# Side-chain recognition at the surface of a fumarylacetoacetate hydrolase family protein

The target is a fumarylacetoacetate hydrolase family protein from Pseudomonadota: MSDRFYAPTSDIPMADESWGIDFEGEIAVITDDVPMGIRTEEVHGHIKLLMLVNDVSLRQLIPSELAKGFGFFQSKPSTTFSPVAVTPDELGEHWHDYKVHHRLQVTLNDELFGQPHAGTDMTFNFAELIQHAAKSRALSAGSIIGSGTVSNRDRSQGSCCIAERRMLETLEYGEPRTPFMAFGDTVRIDMTDDQGQSIFGAIEQTVTHYTHEYNAEDLNHHDPHR

The starting design is an 85-residue minibinder: MIMAHVFASRDENGKITFDVFLFDDDDDDDDFDFDGEPRRITVELDDDDDEPLSIDDFLDRATEVLLEEFGVKYFEFFFGFRFRR

This is the structural model for those sequences.
């Protein structure tokens, strides 16, 4: 996740469509103070809130950052959270085993993109993720741990990122078919309860063209002799 | 350079598997084409029956498999965690 957080309905400003603009539908938890070296059986009670996440990713910029080995920075320009965070108790029976047992629904340009179940195939639950994050340091209250992109082994559930869909299309058709996002494309990420009501409120964002405008008046006021 | 996207999952028996999608980042501007014959290979990692795999153990084993079986040093896992404060 990046250092820049956006409101759940804010646009995604983007300078260049060619960067492979992608969404990543995720779940995140917010912790209280977590001691260094915590074990998974001790995590109970440290998870205070849950949220939905869009971890915007620029797929064309990722390979060079991996090769450099400094972690992801330019390729992860922003993270957006749902407007509502809920406690584990508010999820009731749909929170167990440190997993959220609901479908994460992603819509691209008003068409369903995927609805995988966030719990079914989760490789490491949030207790395991917190233990890992706290291996060599304590976590301060308010720390955010993300699940990674929600995915199911069952392809009929769709995907929560374009990269996964493109890989599946390449396997099936010999080439990718779904383009990465362009200016004006809108993604919606939501999770509904059994009554069809939004649990977290939706993330709904549109990619917008951003151009940095130079202020010629400021540049003309520069005087190296003053 | 040949790279991989890795999609991991855990089945109902607790066994971790992952799919590996290879690609070449030197290809044209079509945003990560598998240029040629992409490979999806399902790889299973067996746990030691006496001890569950930690995330560190999993990452070490997966990295070893990716290098030894597929010759790949650079890859992205799509499960996971990113810590933020």
């Amino acid at each position: 996740m990046s250092d820049r957080f956006y409101a759940p309905t804010s646009d995604i400003p983007m300078a260049d469509e060619s960067w492979g603009i992608d969404f990543e539908g995720e779940i995140a938890v917010i912790t209280d103070d977590v001691p260094m070296g915590i074990r998974t059986e001790e995590v109970h009670g440290h998870i205070k809130l849950l949220m939905l996440v869009n971890d915007v990713s620029l797929r064309q910029l990722i390979p060079s950052e991996l090769a450099k080995g400094f972690g992801f920075f330019q390729s992860k320009p922003s993270t957006t959270f749902s407007p509502v965070a809920v406690t584990p108790d508010e999820l009731g029976e749909h929170w167990h085993d440190y997993k959220v047992h609901h479908r994460l629904q992603v819509t691209l340009n008003d068409e369903l993109f995927g609805q995988p179940h966030a719990g079914t195939d989760m490789t490491f639950n949030f207790a395991e993720l917190i233990q890992h994050a706290a291996k060599s340091r304590a976590l301060s209250a308010g720390s955010i741990i993300g699940s990674g992109t929600v995915s199911n082994r069952d392809r009929s559930q769709g995907s929560c990122c374009i990269a996964e869909r493109r890989m599946l299309e390449t396997l099936e058709y010999g080439e990718p078919r779904t383009p990465f996002m362009a200016f004006g494309d809108t993604v919606r990420i939501d999770m509904t309860d059994d009554q069809g009501q939004s649990i977290f409120g939706a993330i709904e964002q549109t990619v917008t063209h951003y151009t940095h405008e130079y202020n010629a008046e400021d540049l003309n006021h520069h005087d190296p002799h003053r | 350079m040949i790279m991989a996207h890795v999609f991991a999952s855990r089945d109902e028996n607790g066994k971790i598997t992952f799919d590996v999608f290879l690609f070449d980042d030197d290809d044209d501007d079509d945003d990560f084409d598998f240029d040629g014959e992409p490979r999806r290979i399902t790889v299973e990692l067996d746990d030691d029956d006496d001890e569950p795999l930690s995330i560190d153990d999993f990452l070490d084993r997966a990295t070893e498999v990716l290098l030894e079986e597929f010759g790949v040093k650079y890859f992205e896992f799509f499960f996971g965690f990113r810590f933020r404060r």

The site combines a nonpolar region around target F124, L129 and H132, a loop running through target S147 to R153, and helical patches at target P63 and M167. The binder's C-terminal strand lies alongside target I144. Nothing here was measured: structures and binding effects alike come from computational prediction.

Each variant changes the binder and is compared with the parent sequence, the best design up to that point.

## 1. I55V

Modelled with the target, the I55V variant seems no different as a binder. In the first helix, isoleucine rests against target F124, L129 and H132. Valine, one carbon smaller, keeps F124 and H132 and trades L129 for E128, while binder G80 loses a backbone hydrogen bond. Either branched side chain appears adequate, and the parent sequence stays.

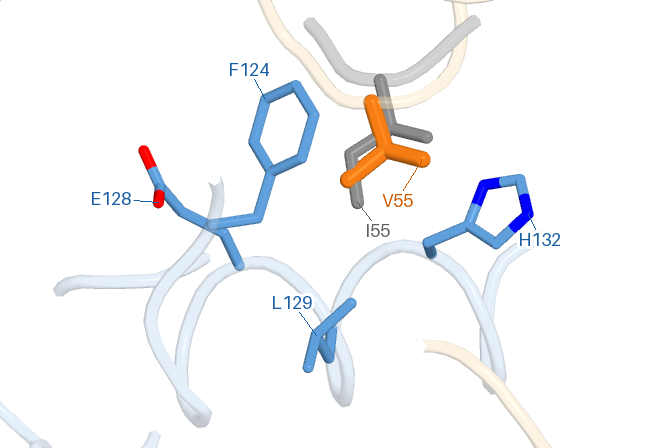
I55V beside target F124, E128, L129 and H132, with the old side chain gray, the new one orange and target residues blue. The close-ups each come from a single predicted structure, whose polar contacts are dashed; the description keeps to bonds found in a majority of the models.

## 2. F21L+F81M

F21L+F81M is predicted to be unfavorable for binding. On the second strand, L21 preserves the contacts with target M167 and L171. The loop methionine, however, finds no stable partner where phenylalanine lay against target H132 and I145. The pose shifts, and binder A8 and S9 lose contacts with target T123. Losing the ring at 81 may be the larger cost, though the changes are not separated. Both are dropped.

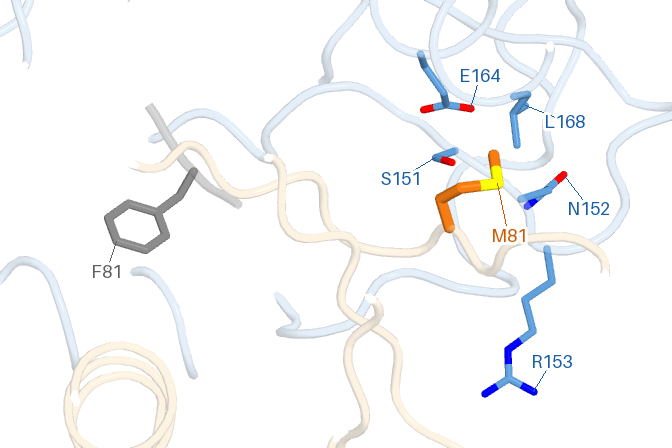
F81M with target S151, N152, R153, E164 and L168, the old binder superimposed on the new pose.

## 3. L53I

The L53I variant should bind about as well as the parent sequence. Either isomer in this loop only grazes target F124, so the branching probably matters little. Leucine stays.

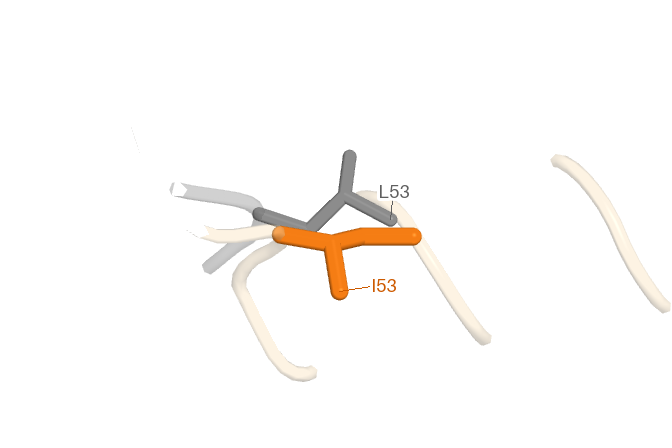
L53I, with no target residue near enough to draw.

## 4. D30G+S54K

The D30G+S54K variant is computed to bind about as strongly as the parent sequence. Loop position 30 has no lasting target contact either way, and lysine at 54, like serine, merely brushes target F124. The altered charges find no partner, and neither change is kept.

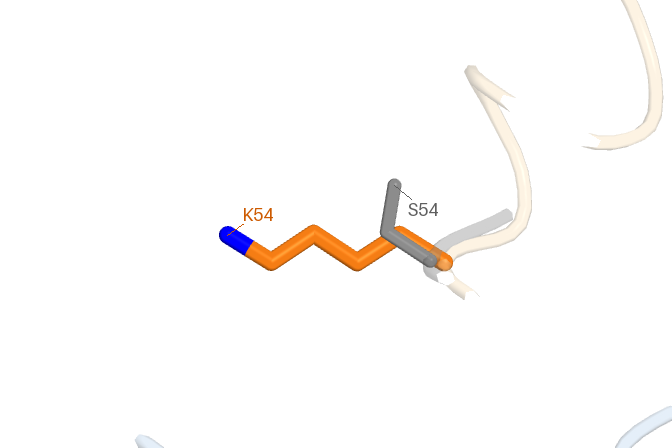
S54K, with no target residue within drawing range.

## 5. S9H

As for S9H, the binder ends up binding better in the prediction. On the first strand, serine contacts target D121 and R153, and its backbone hydrogen-bonds to target T123. Histidine gives up that bond but keeps the other contacts, reaches target S151 and N152, and hydrogen-bonds to S151. A larger, polar ring plausibly suits this polar loop by supplying both surface and a bonding partner. This variant becomes the parent sequence.

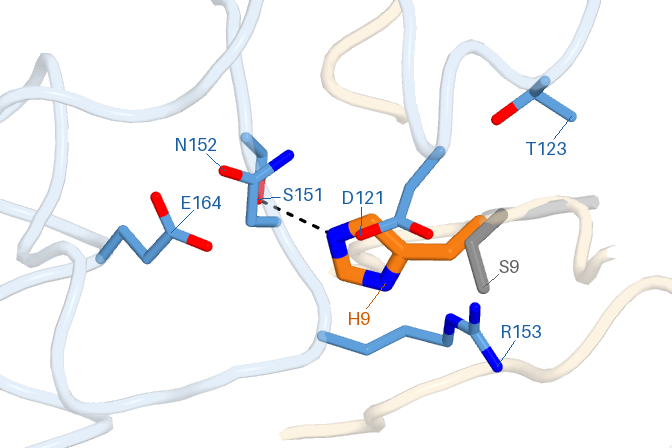
S9H among target D121, T123, S151, N152, R153 and E164.

## 6. M3F+D11L

In the modelled complex, the M3F+D11L variant appears to bind much as before. Both positions lie on the first strand. Phenylalanine meets the same target P63 and L66 as methionine. Leucine packs against target R153, which aspartate scarcely reached, but binder E12 loses its salt bridge to that arginine. Gain and loss may cancel, and neither change is retained.

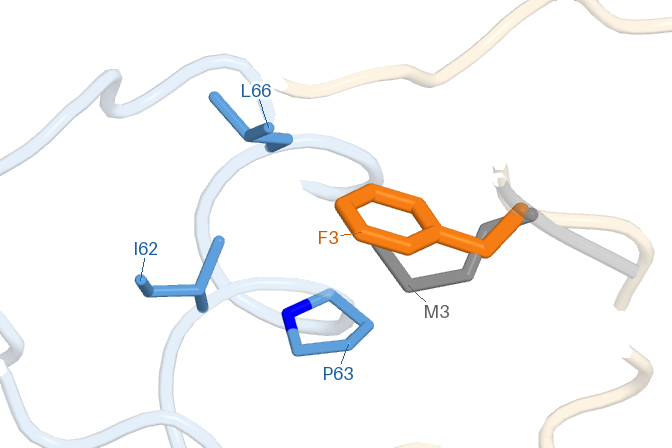
M3F next to target I62, P63 and L66.

## 7. D35L

D35L is expected to be neutral for binding. The loop aspartate only skims target P176, and leucine makes no persistent contact, so its nonpolar surface goes unused. Elsewhere, binder H5 gains a contact while binder M1 and F34 each lose one. The parent sequence stands.

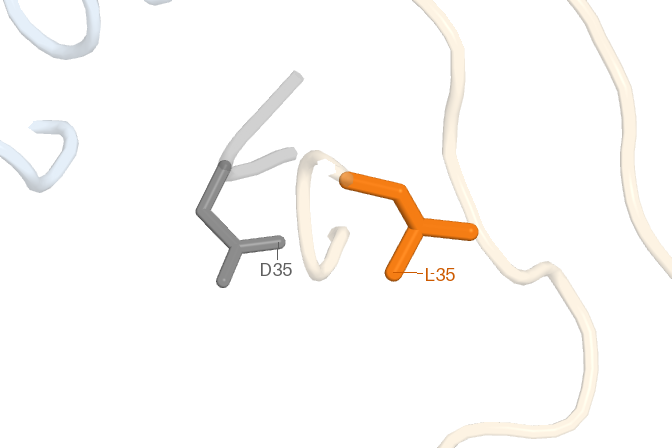
D35L, the old binder overlaid on the new pose, with no target residue close enough to show.

## 8. F7N+I55R

The F7N+I55R variant should bind far less tightly than the parent sequence. Before, F7 on the first strand lies against target E164 and M167, and I55 covers the patch around target F124. Afterwards, the binder cannot be placed with confidence. Putting polar and charged groups at two hydrophobic contacts is a likely cause, but neither change can be blamed alone. Both are discarded.

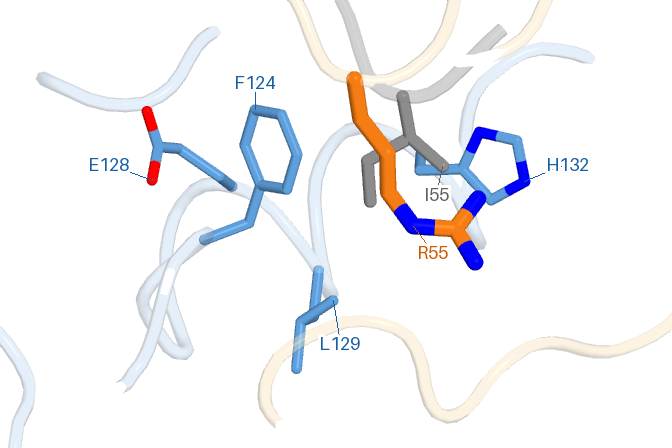
I55R with target F124, E128, L129 and H132.

## 9. P38S

The P38S variant is predicted to match the parent sequence in binding strength. The loop proline packs against target T170 and L171, whereas serine only skirts these and M167. Binder M1 also leaves target P63. These contacts seem to contribute little, and proline remains.

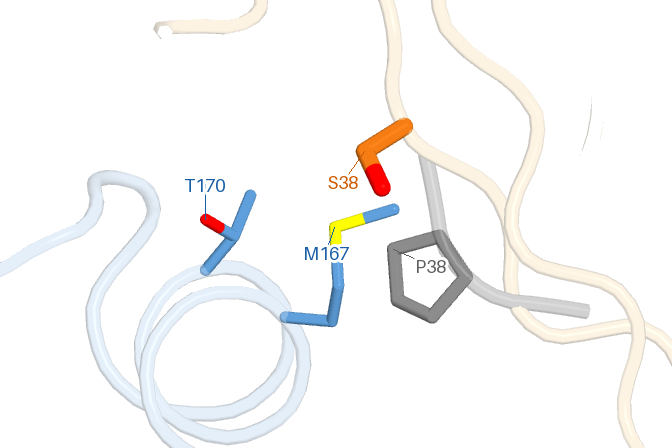
P38S near target M167 and T170, the old binder laid over the new pose.

## 10. D11N+E76A

With D11N+E76A, modelled binding becomes worse. Asparagine at 11 makes closer contact with target R153. On the fourth strand, alanine removes a salt bridge to target R59 and packing against target I62, leaving a faint touch on target L66. It also relieves a like-charge approach to target E24, apparently without compensating. Since position 11 tolerates leucine in variant 6, E76A is the likelier cause, though it is not isolated. Neither change is kept.

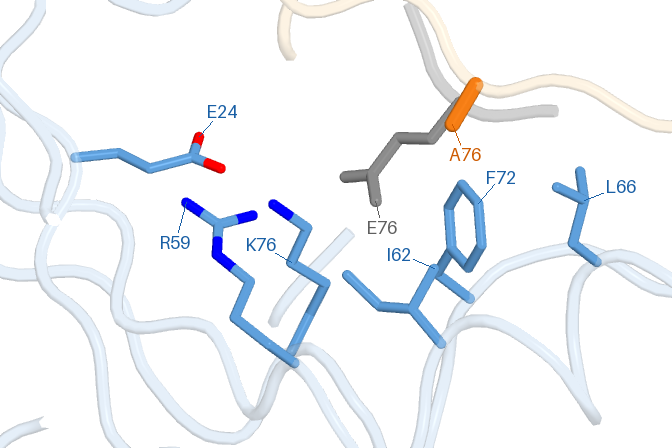
E76A amid target E24, R59, I62, L66, F72 and K76.

## 11. D28E

Modelled with the target, the D28E variant seems an equivalent binder. Neither acid in this loop holds a target contact, and new packing between binder R40 and target R155 brings no evident benefit. Aspartate stays.

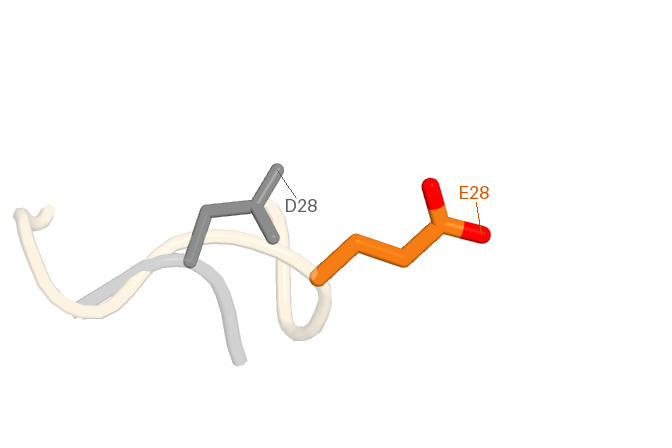
D28E, the old binder superimposed on the new pose, with no target residue near enough to appear.

## 12. F79N

F79N is computed to be neutral for binding. The loop phenylalanine packs against target F124. Asparagine instead hydrogen-bonds to the backbone of target D121 and S151, while its own backbone bonds to target T123 and T149. The pose shifts: binder F81 takes up target F124, but binder F32, F34 and E76 lose packing. The new bonds may only repay those losses and the cost of shedding water. The change is not adopted.

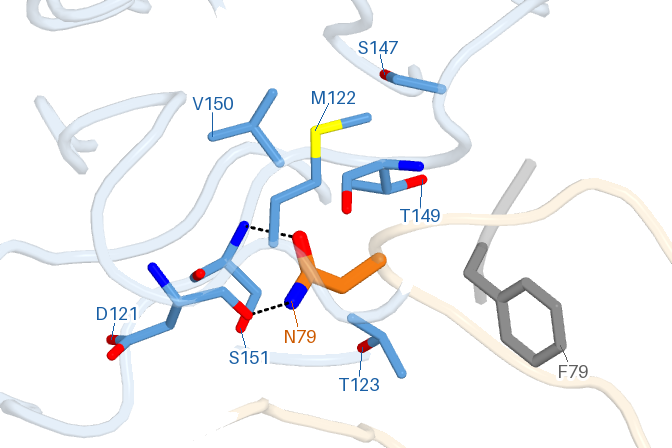
F79N with target D121, M122, T123, S147, T149, V150 and S151.

## 13. I55V+F79Q

The I55V+F79Q variant should bind more tightly than the parent sequence. Valine keeps target F124 and H132 but releases L129. Glutamine leaves target F124 and hydrogen-bonds to the backbone of target T149, while binder F77 now packs against F124. The interface thus seems to gain a polar bond while keeping that ring covered. I55V alone is neutral in an earlier background, which hints at glutamine or the combination, but F79Q is untested alone. Both changes enter the parent sequence.

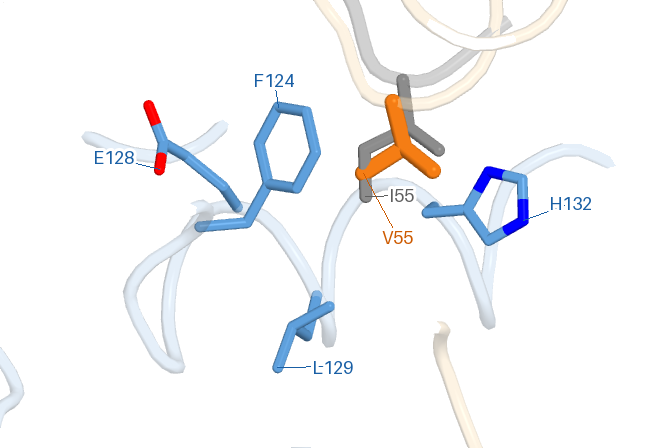
I55V against target F124, E128, L129 and H132.

## 14. H5N+A8K

The H5N+A8K variant is predicted to bind far less strongly than the parent sequence. Both changes fall on the first strand. Asparagine keeps histidine's contact with target M167 and adds a hydrogen bond to target E164. Lysine still touches target T123 but lacks alanine's backbone bond to it. The pose shifts, and binder H9 loses its contact with target D121 and its bond to target S151. A long side chain at 8 may dislodge the strand, although H5N could also contribute. Both are rejected.

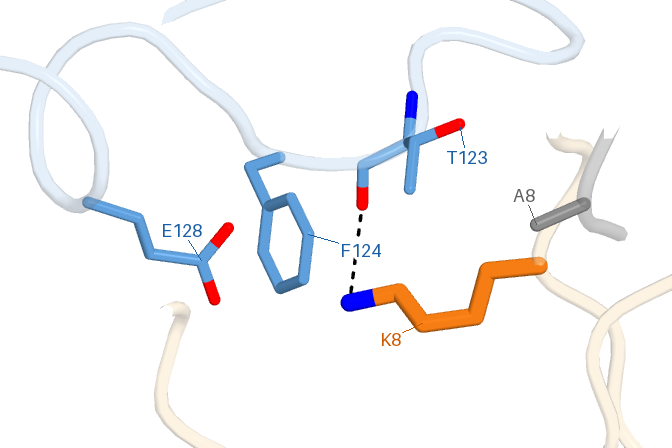
A8K beside target T123, F124 and E128, the old binder overlaid on the new pose.

## 15. F83E+R84H

As for F83E+R84H, computed binding improves. On the last strand, glutamate exchanges phenylalanine's packing against target L139, S143 and I145 for a salt bridge to target R137. Histidine gives up arginine's salt bridge to target D55 and hydrogen bond to target T79. It instead hydrogen-bonds to target E26 and nestles among target V53, D55, T79, F81 and I144, preserving the backbone pairing with I144. Charge matching and a compact ring may both help, but their shares are unknown. Both changes are kept.

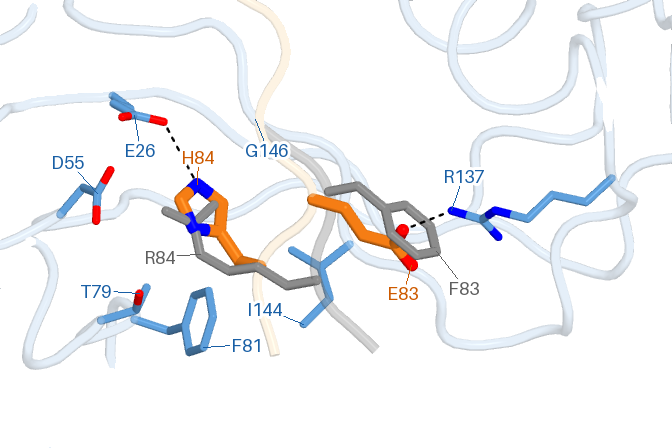
F83E+R84H with target E26, D55, T79, F81, R137, I144 and G146.

## What the target asks of a binder

The best design carries S9H+I55V+F79Q+F83E+R84H and is predicted to bind far better than the starting design, with a confidently modelled interface: MIMAHVFAHRDENGKITFDVFLFDDDDDDDDFDFDGEPRRITVELDDDDDEPLSVDDFLDRATEVLLEEFGVKYFEFFQGFREHR

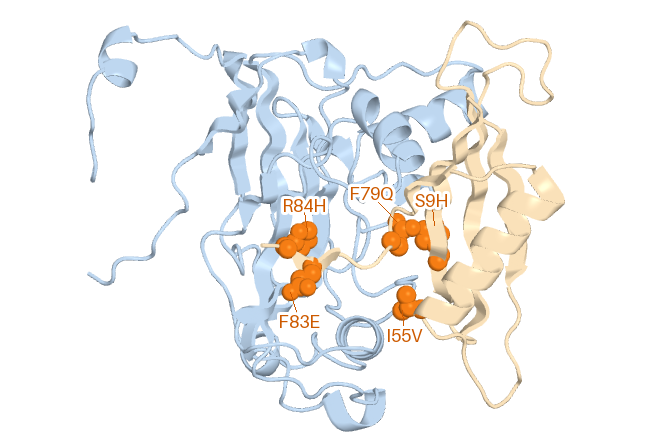
The whole final complex, target pale blue and binder pale orange, with side chains that differ from the start as orange spheres.

The predictions favor a first strand held close to target D121 and T123, with histidine at binder position 9 reaching target S151. Around target F124 and H132, they favor hydrophobic cover from valine or isoleucine at binder 55 and phenylalanine at 77 and 81. Judging from paired changes, they also favor phenylalanine at binder 7, alanine at 8, glutamate at 76 opposite target R59, glutamine at 79 against the target backbone, glutamate at 83 opposite target R137, and histidine at 84 near target E26.

The combinations to avoid make hydrophobic contacts polar, replace the ring at binder 81, remove the acid at 76, or put a long side chain at 8. Changes in peripheral loops bring little predicted benefit, and extra hydrogen bonds offer no assured gain when existing contacts are lost.